# Fitting a nanobody to a bacterial growth inhibitor

The site on this target, a bacterial growth inhibitor, mixes hydrophobic side chains, positive charges and exposed loop backbone. A nanobody must cover it while compensating the polar groups for the water they lose. Every structure and binding effect described here comes from computational prediction, not laboratory measurement.

Target sequence: MMNYEFGDIVLVDFPQSGTSQRKRRPALVVLDIGDADVVLAPITTIERSGQGDCRLRDWSMSGLLKESWVRLAKIACLEKHDISRRLGRLTDYDRSMLTNLWQTLYTFSPKT

Starting nanobody: DVQLVESGGGLVQPGGSLRLSCAASGFTFSSYYMGWFRQAPGKEREFIGAINEDGRSTYYADSEQGRFTISRDNSKNTLYLQMNSLRPEDTAVYYCAKLDLPDDLNYIEDVKIYWGQGTLVTVSS

This is the structural model for those sequences.
Amino acid sequence: MMNYEFGDIVLVDFPQSGTSQRKRRPALVVLDIGDADVVLAPITTIERSGQGDCRLRDWSMSGLLKESWVRLAKIACLEKHDISRRLGRLTDYDRSMLTNLWQTLYTFSPKT
Amino acid sequence: DVQLVESGGGLVQPGGSLRLSCAASGFTFSSYYMGWFRQAPGKEREFIGAINEDGRSTYYADSEQGRFTISRDNSKNTLYLQMNSLRPEDTAVYYCAKLDLPDDLNYIEDVKIYWGQGTLVTVSS
């Protein structure tokens, strides 16, 4: 069983909503605690500008062949056996941008 | 009919440099991603990198260490691979490739690939 790190970009077989088919797509590793599952954010070639969407500046240095966007609001927990391979890793710039976006998106406010 | 003819291979000493060329015909060169692969003796063909249609973006395999540079000249229908700091493990047949990359696909798996004939690069003292 392989362990991944935040910032790894993997190729994974995703189940498609409304069909029994799966489609390969790139995904960003968000969290791996060492068990059989991994938290992933999907990566798309469709331009996205919604809350939690981030264009990768350096997508070509991270193993992607086209301009790509990470969808941090669409994370999913998938089994590691659905991962075909690692495509690459975020650059330091993109990692910093996604870290900042994550902290903005997933902040639980205390009631005090 | 897609035709890809590589040239510029040969014998080079470790630490040396070599520039490969690929002459393309039979398709609209400027409309397609192009790529380089290599196959060392006894190994499977390995993706090196790709370049988009107008040459403004290049992409290198995760294992690539920054020694190779892909470029293209669309006015000459030619793809290039500049290889620097060559090592004996770079010895391989190098293949030019036309990549039929659909709009929704941003990884090399599942790409339809048209192959060149290959050019041999030997890195040895």
């Amino acid at each position: 069983m392989m362990n991944y790190e935040f910032g790894d970009i993997v190729l994974v077989d995703f189940p498609q909503s409304g069909t029994s088919q799966r489609k390969r797509r790139p995904a960003l590793v968000v969290l791996d605690i060492g068990d059989a599952d991994v938290v992933l954010a999907p990566i798309t070639t469709i331009e996205r500008s919604g809350q939690g969407d981030c264009r990768l500046r350096d997508w070509s240095m991270s193993g992607l062949l086209k301009e790509s966007w990470v969808r941090l609001a669409k994370i999913a927990c998938l089994e590691k056996h659905d991962i075909s391979r690692r495509l690459g890793r975020l650059t330091d710039y993109d990692r910093s941008m996604l870290t900042n976006l994550w902290q903005t998106l997933y902040t639980f406010s205390p009631k005090t | 009919d897609v035709q890809l003819v590589e040239s510029g291979g040969g014998l080079v000493q470790p630490g040396g440099s070599l520039r490969l060329s690929c002459a393309a015909s039979g398709f609209t060169f400027s409309s397609y991603y192009m790529g380089w692969f290599r196959q060392a003796p006894g190994k499977e063909r390995e993706f090196i990198g790709a370049i988009n249609e107008d040459g403004r973006s290049t992409y290198y395999a995760d294992s690539e260490q920054g020694r190779f540079t892909i470029s293209r000249d669309n006015s000459k229908n030619t793809l290039y691979l500049q290889m620097n700091s060559l090592r004996p493990e770079d010895t391989a047949v190098y293949y030019c490739a036309k990549l039929d990359l659909p709009d929704d696909l941003n990884y090399i798996e599942d790409v339809k690939i048209y192959w060149g004939q290959g050019t041999l690069v030997t890195v040895s003292s």

Numbering runs sequentially along each chain, following no antibody scheme. Each mutant is made from the parent, the best nanobody so far.

## CDR3 and its neighbours

How do Ser57→Gly and Pro102→Ala look for binding?

Prediction: Unremarkable, with binding about unchanged. Ser57 only grazes target Trp59, and alanine keeps proline's backbone hydrogen bond to target Lys66. Binder Asp103 loses its salt bridge to that lysine at no evident net cost. The parent stays.

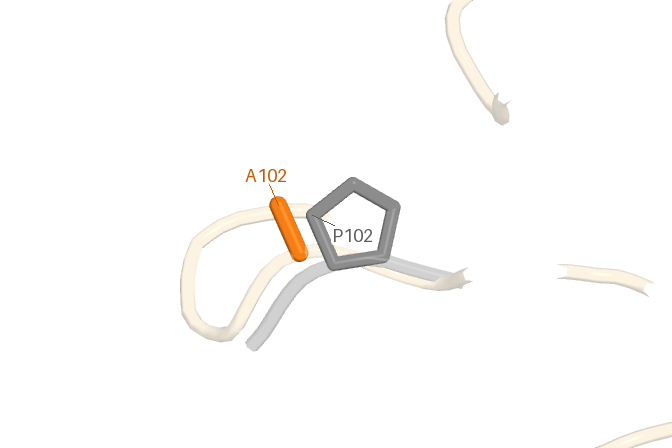
Pro102→Ala, with the old side chain gray and the new one orange; target residues, blue in close-ups, are too distant to appear here. These views use one predicted model apiece and draw its polar contacts as dashes; some don't hold up in repeat predictions, and the text doesn't count them.

Is binding preserved, improved or reduced following Leu101→Ile and Glu109→Asp?

Prediction: Preserved. Isoleucine rests against target Lys66 but gives up target Leu65, while aspartate keeps the contact with target Leu11 and the salt bridge to target Arg85. Binder Asp103 again loses its bridge. Similar chemistry seems to suffice, and neither substitution is kept.

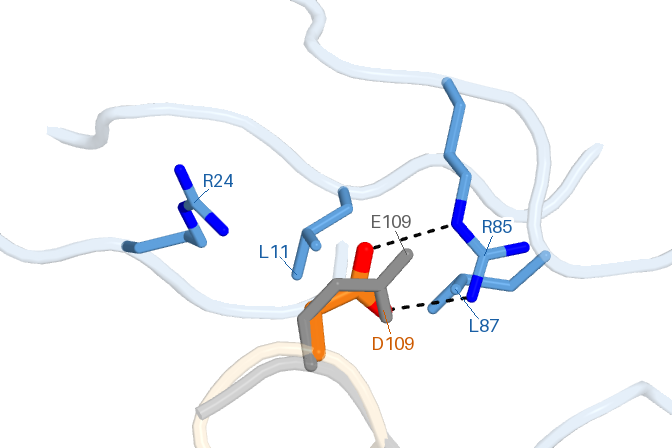
Glu109→Asp with target Leu11, Arg24, Arg85 and Leu87.

True or false: the Leu105→Gln mutant binds less tightly than the parent.

Prediction: False; it is expected to bind more tightly, and becomes the parent. Leucine skims target Lys66, and glutamine only brushes target Thr45 and Lys66. Binder Asp104 gains a backbone hydrogen bond to target Thr45, while binder Asp103 loses its salt bridge and binder Asn106 its contact with target Pro26. A polar side chain may suit this marginal position, though its own contacts do not explain the gain.

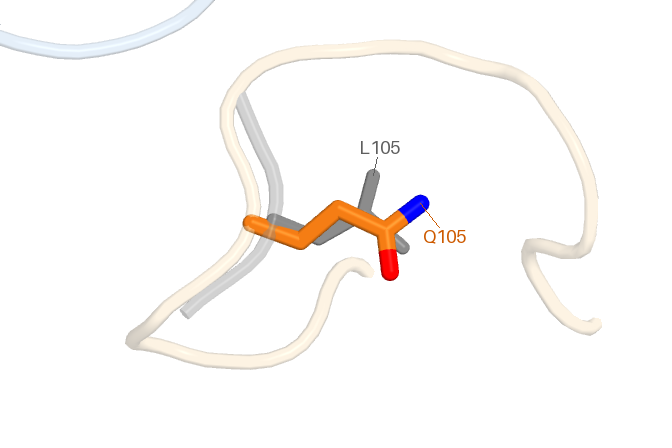
Leu105→Gln, with no target residue near enough to draw.

Do Leu101→Asp and Asp104→Leu together strengthen or weaken binding?

Prediction: They weaken it greatly, leaving no reliable model of the complex. In the parent, Leu101 lies against target Leu65 and Lys66, and Asp104 bonds through its backbone to target Thr45. Charging a hydrophobic contact is plausibly costly, but the pair does not separate the two effects.

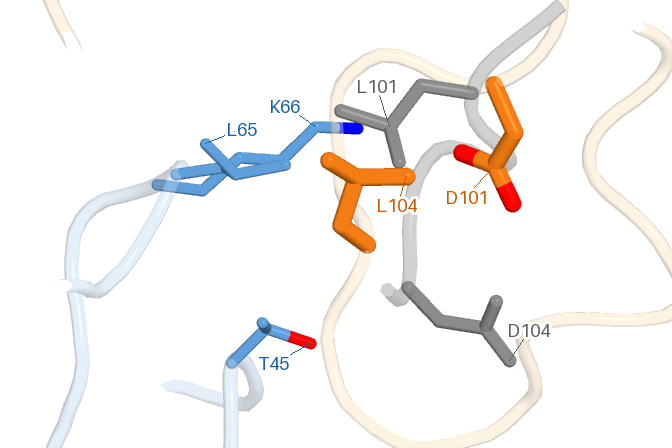
Leu101→Asp and Asp104→Leu overlaid on the parent's pose, with target Thr45, Leu65 and Lys66.

How do Asp104→Ser and Tyr107→Asp look for binding?

Prediction: Poor; binding deteriorates sharply, and no convincing complex forms. The parent's Tyr107 covers target Leu11, Arg24 and Pro26 and hydrogen-bonds to that arginine's backbone. Aspartate lacks both ring and reach, a likely cause, although serine could also disturb the bond to target Thr45.

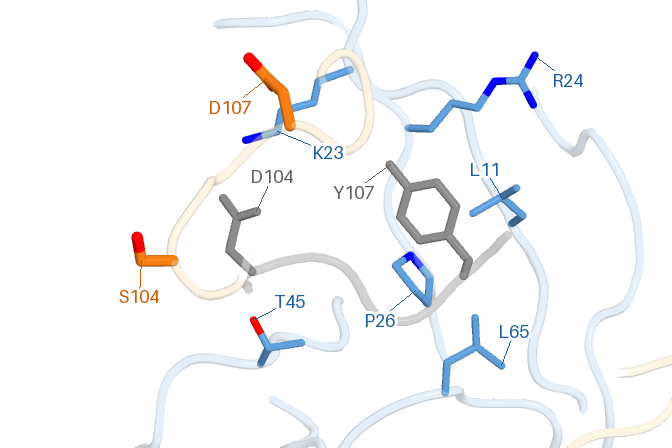
Asp104→Ser and Tyr107→Asp overlaid on the parent's pose, with target Leu11, Arg24, Pro26 and Thr45.

Is binding preserved, improved or reduced following Tyr33→Ala and Pro102→Trp?

Prediction: Greatly reduced, with the nanobody's placement uncertain. Tyr33, in CDR1, touches target Leu65 and Lys66 and hydrogen-bonds to the leucine's backbone, a bond that alanine's methyl group cannot make. Tryptophan might also upset the backbone bond from position 102 to target Lys66, so either could be responsible.

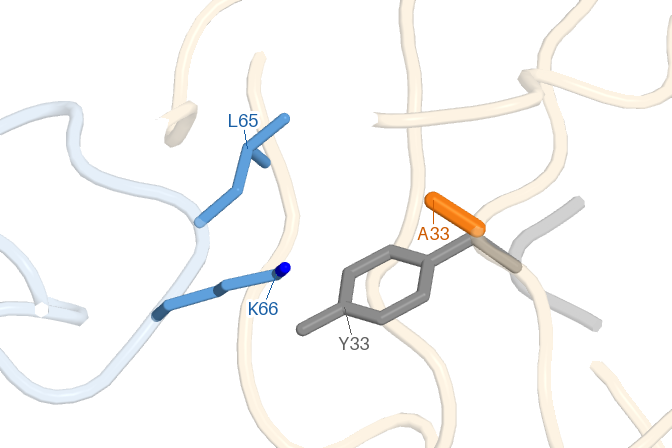
Tyr33→Ala with target Leu65 and Lys66.

True or false: the mutant with Leu101→Gln and Gln105→Asp binds less tightly than the parent.

Prediction: True, by a wide margin, and no dependable pose emerges. A polar amide replaces the leucine lying against target Leu65 and Lys66, while the lightly engaged position 105 acquires a charge. The first seems the likelier problem, but neither is isolated.

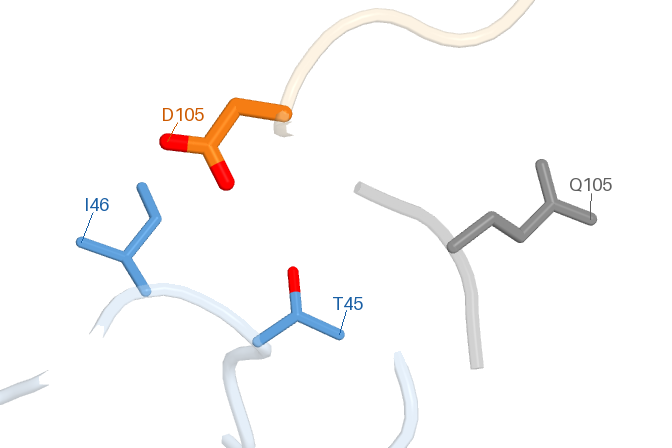
Gln105→Asp overlaid on the parent's pose, with target Thr45 and Ile46.

Does Asn106→Ile strengthen or weaken binding?

Prediction: It weakens binding severely, giving no trustworthy complex. Asn106 fits against target Thr45 and Lys66, pairs backbone to backbone with target Leu65, and hydrogen-bonds to target Ser68. Isoleucine's side chain offers no hydrogen bond, and its branching may distort the backbone pairing.

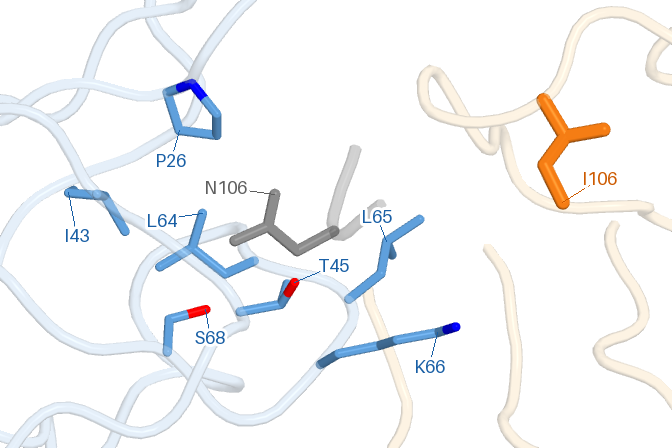
Asn106→Ile overlaid on the parent's pose, with target Thr45, Leu65, Lys66 and Ser68.

## Around the target's Leu65 loop

How do Tyr59→Trp and Ile108→Leu look for binding?

Prediction: Promising; binding improves, and this mutant becomes the parent. Binder Tyr59, in CDR2, contacts target Trp59, Ser60, Leu64 and Leu65, bonding to the last one's backbone. The new tryptophan instead bonds to the backbones of target Ser60 and Leu64 and lies across target Gly63, Leu64 and Leu65. Position 108 touches target Leu65 either way. The larger ring may fit this loop better, but the gain belongs to the pair.

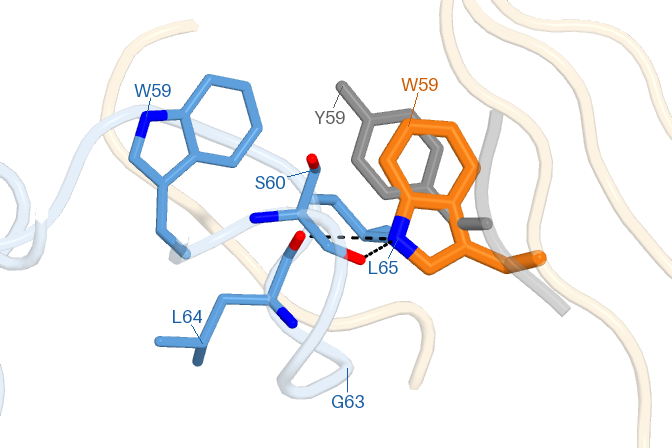
Binder Tyr59→Trp with target Trp59, Ser60, Gly63, Leu64 and Leu65.

Is binding preserved, improved or reduced following Leu108→Ala?

Prediction: Much reduced. Position 108 trades its contact with target Leu65 for a backbone bond to target Arg85. Binder Trp59 loses its packing against target Gly63 and Leu64, and binder Leu101 leaves target Lys66. New contacts from binder Tyr107 to target Leu87 and binder Glu109 to target Arg24 do not compensate. Leucine's bulk apparently helps seat its neighbours.

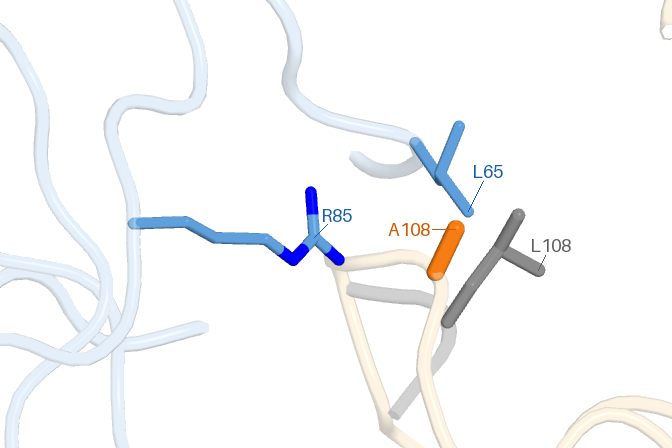
Leu108→Ala with target Leu65 and Arg85.

True or false: the mutant with Asp103→Gln and Asp104→His binds less tightly than the parent.

Prediction: False; modelled binding is roughly equal, and the parent stays. Before and after, these positions bond through their backbones to target Lys66 and Thr45, respectively. That probably explains why both negative charges can go.

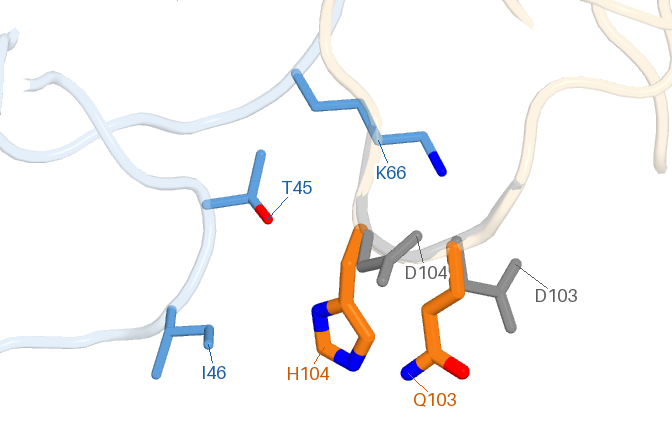
Asp103→Gln and Asp104→His with target Thr45, Ile46 and Lys66.

Does Leu101→Asp alone strengthen or weaken binding?

Prediction: It weakens binding drastically, with no credible bound arrangement. A carboxylate is probably too costly to strip of water where leucine meets target Leu65 and Lys66. This fits the tolerated isoleucine and the losses in the earlier pairs with aspartate or glutamine here.

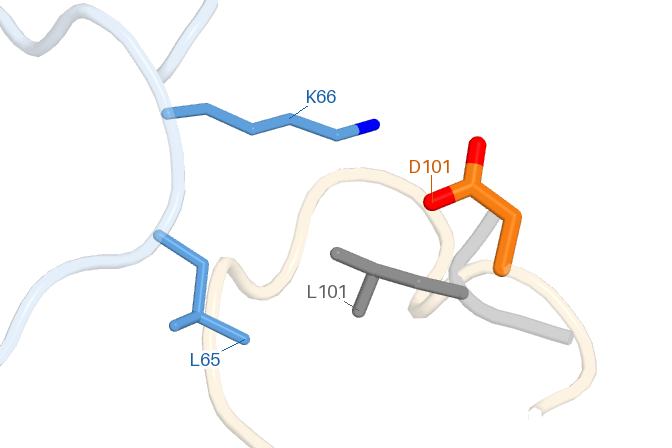
Leu101→Asp with target Leu65 and Lys66.

How does Tyr33→Asp look for binding?

Prediction: Poor; binding deteriorates steeply. Tyrosine bonds to the backbone of target Leu65 and leans on target Lys66, whereas aspartate holds no lasting contact. The nanobody shifts, and its Trp59 loses the bonds to target Ser60 and Leu64. Binder Phe37, Glu44 and Glu46 now meet target Leu65, Arg86 and Met61, respectively, without making up the loss.

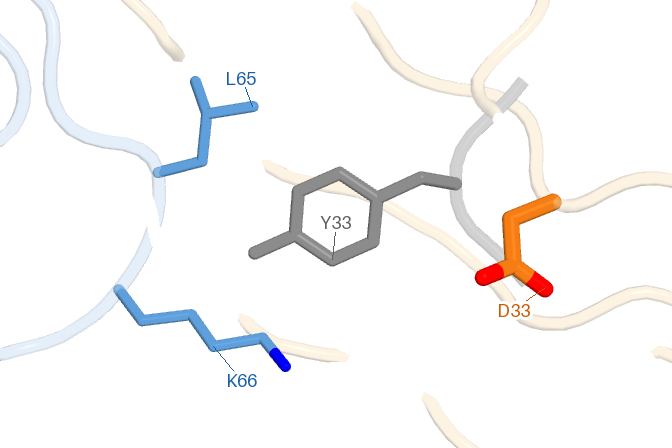
Tyr33→Asp with target Leu65 and Lys66.

## The target's strands and adjoining loops

Is binding preserved, improved or reduced following Asp104→His and Glu109→Trp?

Prediction: Strongly reduced. Histidine keeps the backbone bond to target Thr45 and is tolerated in an earlier pair, so suspicion falls on position 109. Tryptophan touches target Leu11, Arg24, Ser84 and Arg85 but forfeits glutamate's salt bridge to the last. Broader contact seems a poor exchange for that charge pairing.

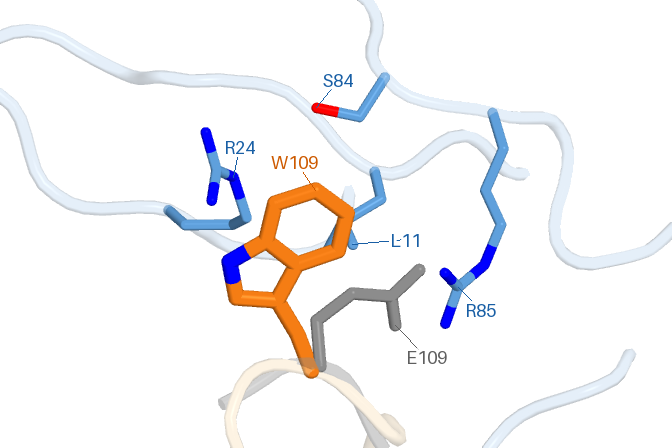
Glu109→Trp with target Leu11, Arg24, Ser84 and Arg85.

True or false: the mutant with Asp104→Asn and Asp110→Trp binds less tightly than the parent.

Prediction: True; it is expected to bind far less tightly, and cannot be placed with confidence. Asparagine should be able to keep the backbone bond to target Thr45, but tryptophan cannot reproduce Asp110's salt bridge to target Arg24. Lost charge or added bulk at 110 is the likelier cause, though untested alone.

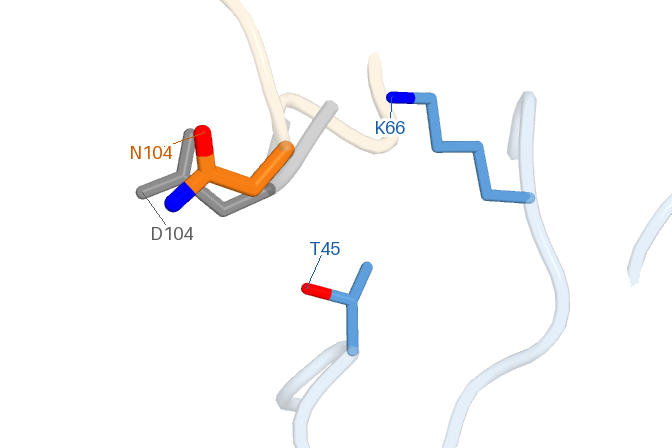
Asp104→Asn with target Thr45 and Lys66.

Do Asp104→Gln and Tyr107→Glu together strengthen or weaken binding?

Prediction: They weaken it greatly, and the complex is unresolved. Position 104 reaches target Thr45 through its backbone, so losing the ring over target Leu11, Arg24 and Pro26 probably matters more. A nearby arginine does not seem enough to make an acid suitable.

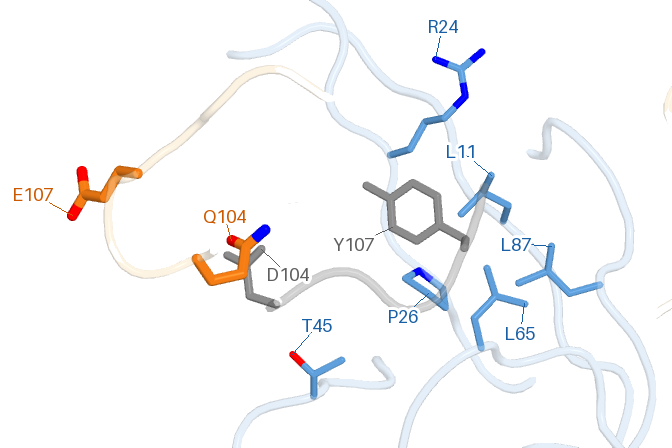
Asp104→Gln and Tyr107→Glu overlaid on the parent's pose, with target Leu11, Arg24, Pro26 and Thr45.

How does Tyr33→Gly look for binding?

Prediction: Poor; binding falls a long way. The tyrosine's contacts with target Leu65 and Lys66 vanish, and the nanobody shifts as with aspartate, gaining the same framework contacts and loosening its Trp59. Since glycine is neutral, the missing tyrosine appears to explain both results better than charge does.

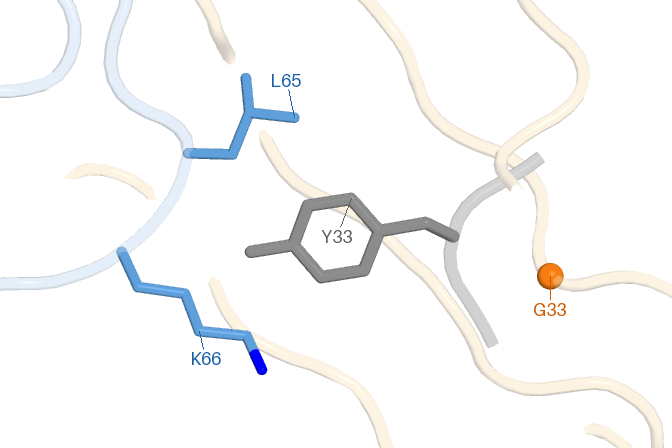
Tyr33→Gly with target Leu65 and Lys66.

Is binding preserved, improved or reduced following Tyr107→Gln?

Prediction: Sharply reduced, with no well-defined complex. Glutamine can hydrogen-bond but lacks the broad face that tyrosine presents to target Leu11, Arg24 and Pro26. This lone, neutral substitution suggests that the acidic mutants here also suffer from losing the ring.

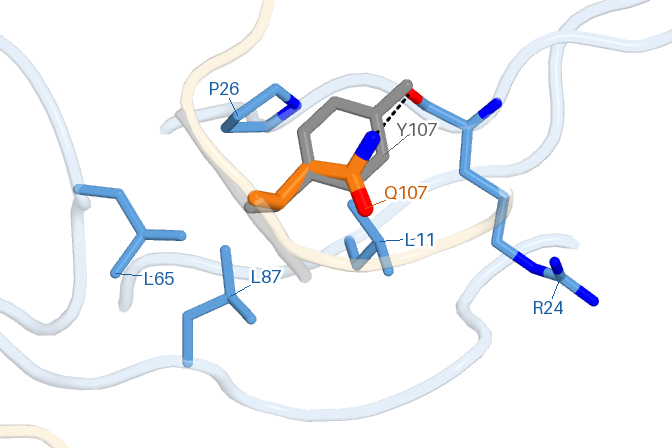
Tyr107→Gln with target Leu11, Arg24, Pro26, Leu65 and Leu87.

## The whole interface

The best design carries Tyr59→Trp, Leu105→Gln and Ile108→Leu. It is predicted to bind far better than the starting nanobody, through a confidently modelled interface.

Final sequence: DVQLVESGGGLVQPGGSLRLSCAASGFTFSSYYMGWFRQAPGKEREFIGAINEDGRSTWYADSEQGRFTISRDNSKNTLYLQMNSLRPEDTAVYYCAKLDLPDDQNYLEDVKIYWGQGTLVTVSS

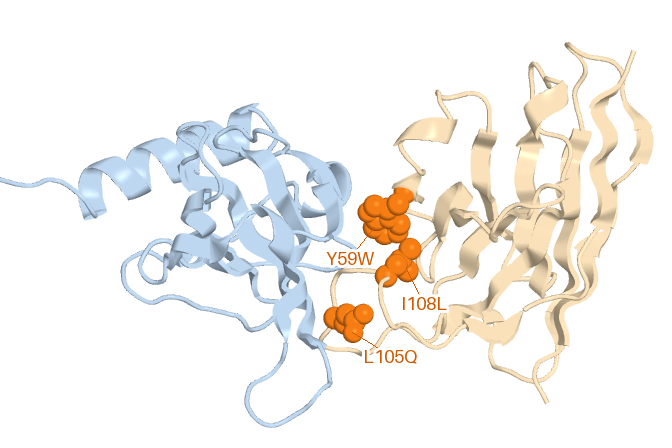
The final complex, with the target pale blue, the binder pale orange and the changed side chains as orange spheres.

The predictions favor a binder that encloses the target's Leu65 loop and hydrogen-bonds to its backbone. That means tyrosine at 33, asparagine at 106, and sizeable aliphatic side chains at 101 and 108, with Trp59 and Leu108 the best pairing tried. Against the target's strands, they favor binder Tyr107 and, on the evidence of paired substitutions, acids at 109 and 110 facing target Arg85 and Arg24.

Binder positions 102 to 104 contribute through their backbones and accept some variation, while glutamine is preferred to leucine at 105. The changes to avoid are replacing either contact tyrosine with a small or polar residue, making 101 polar, shrinking 108, putting isoleucine at 106, and trading the arginine-facing acids for aromatic bulk.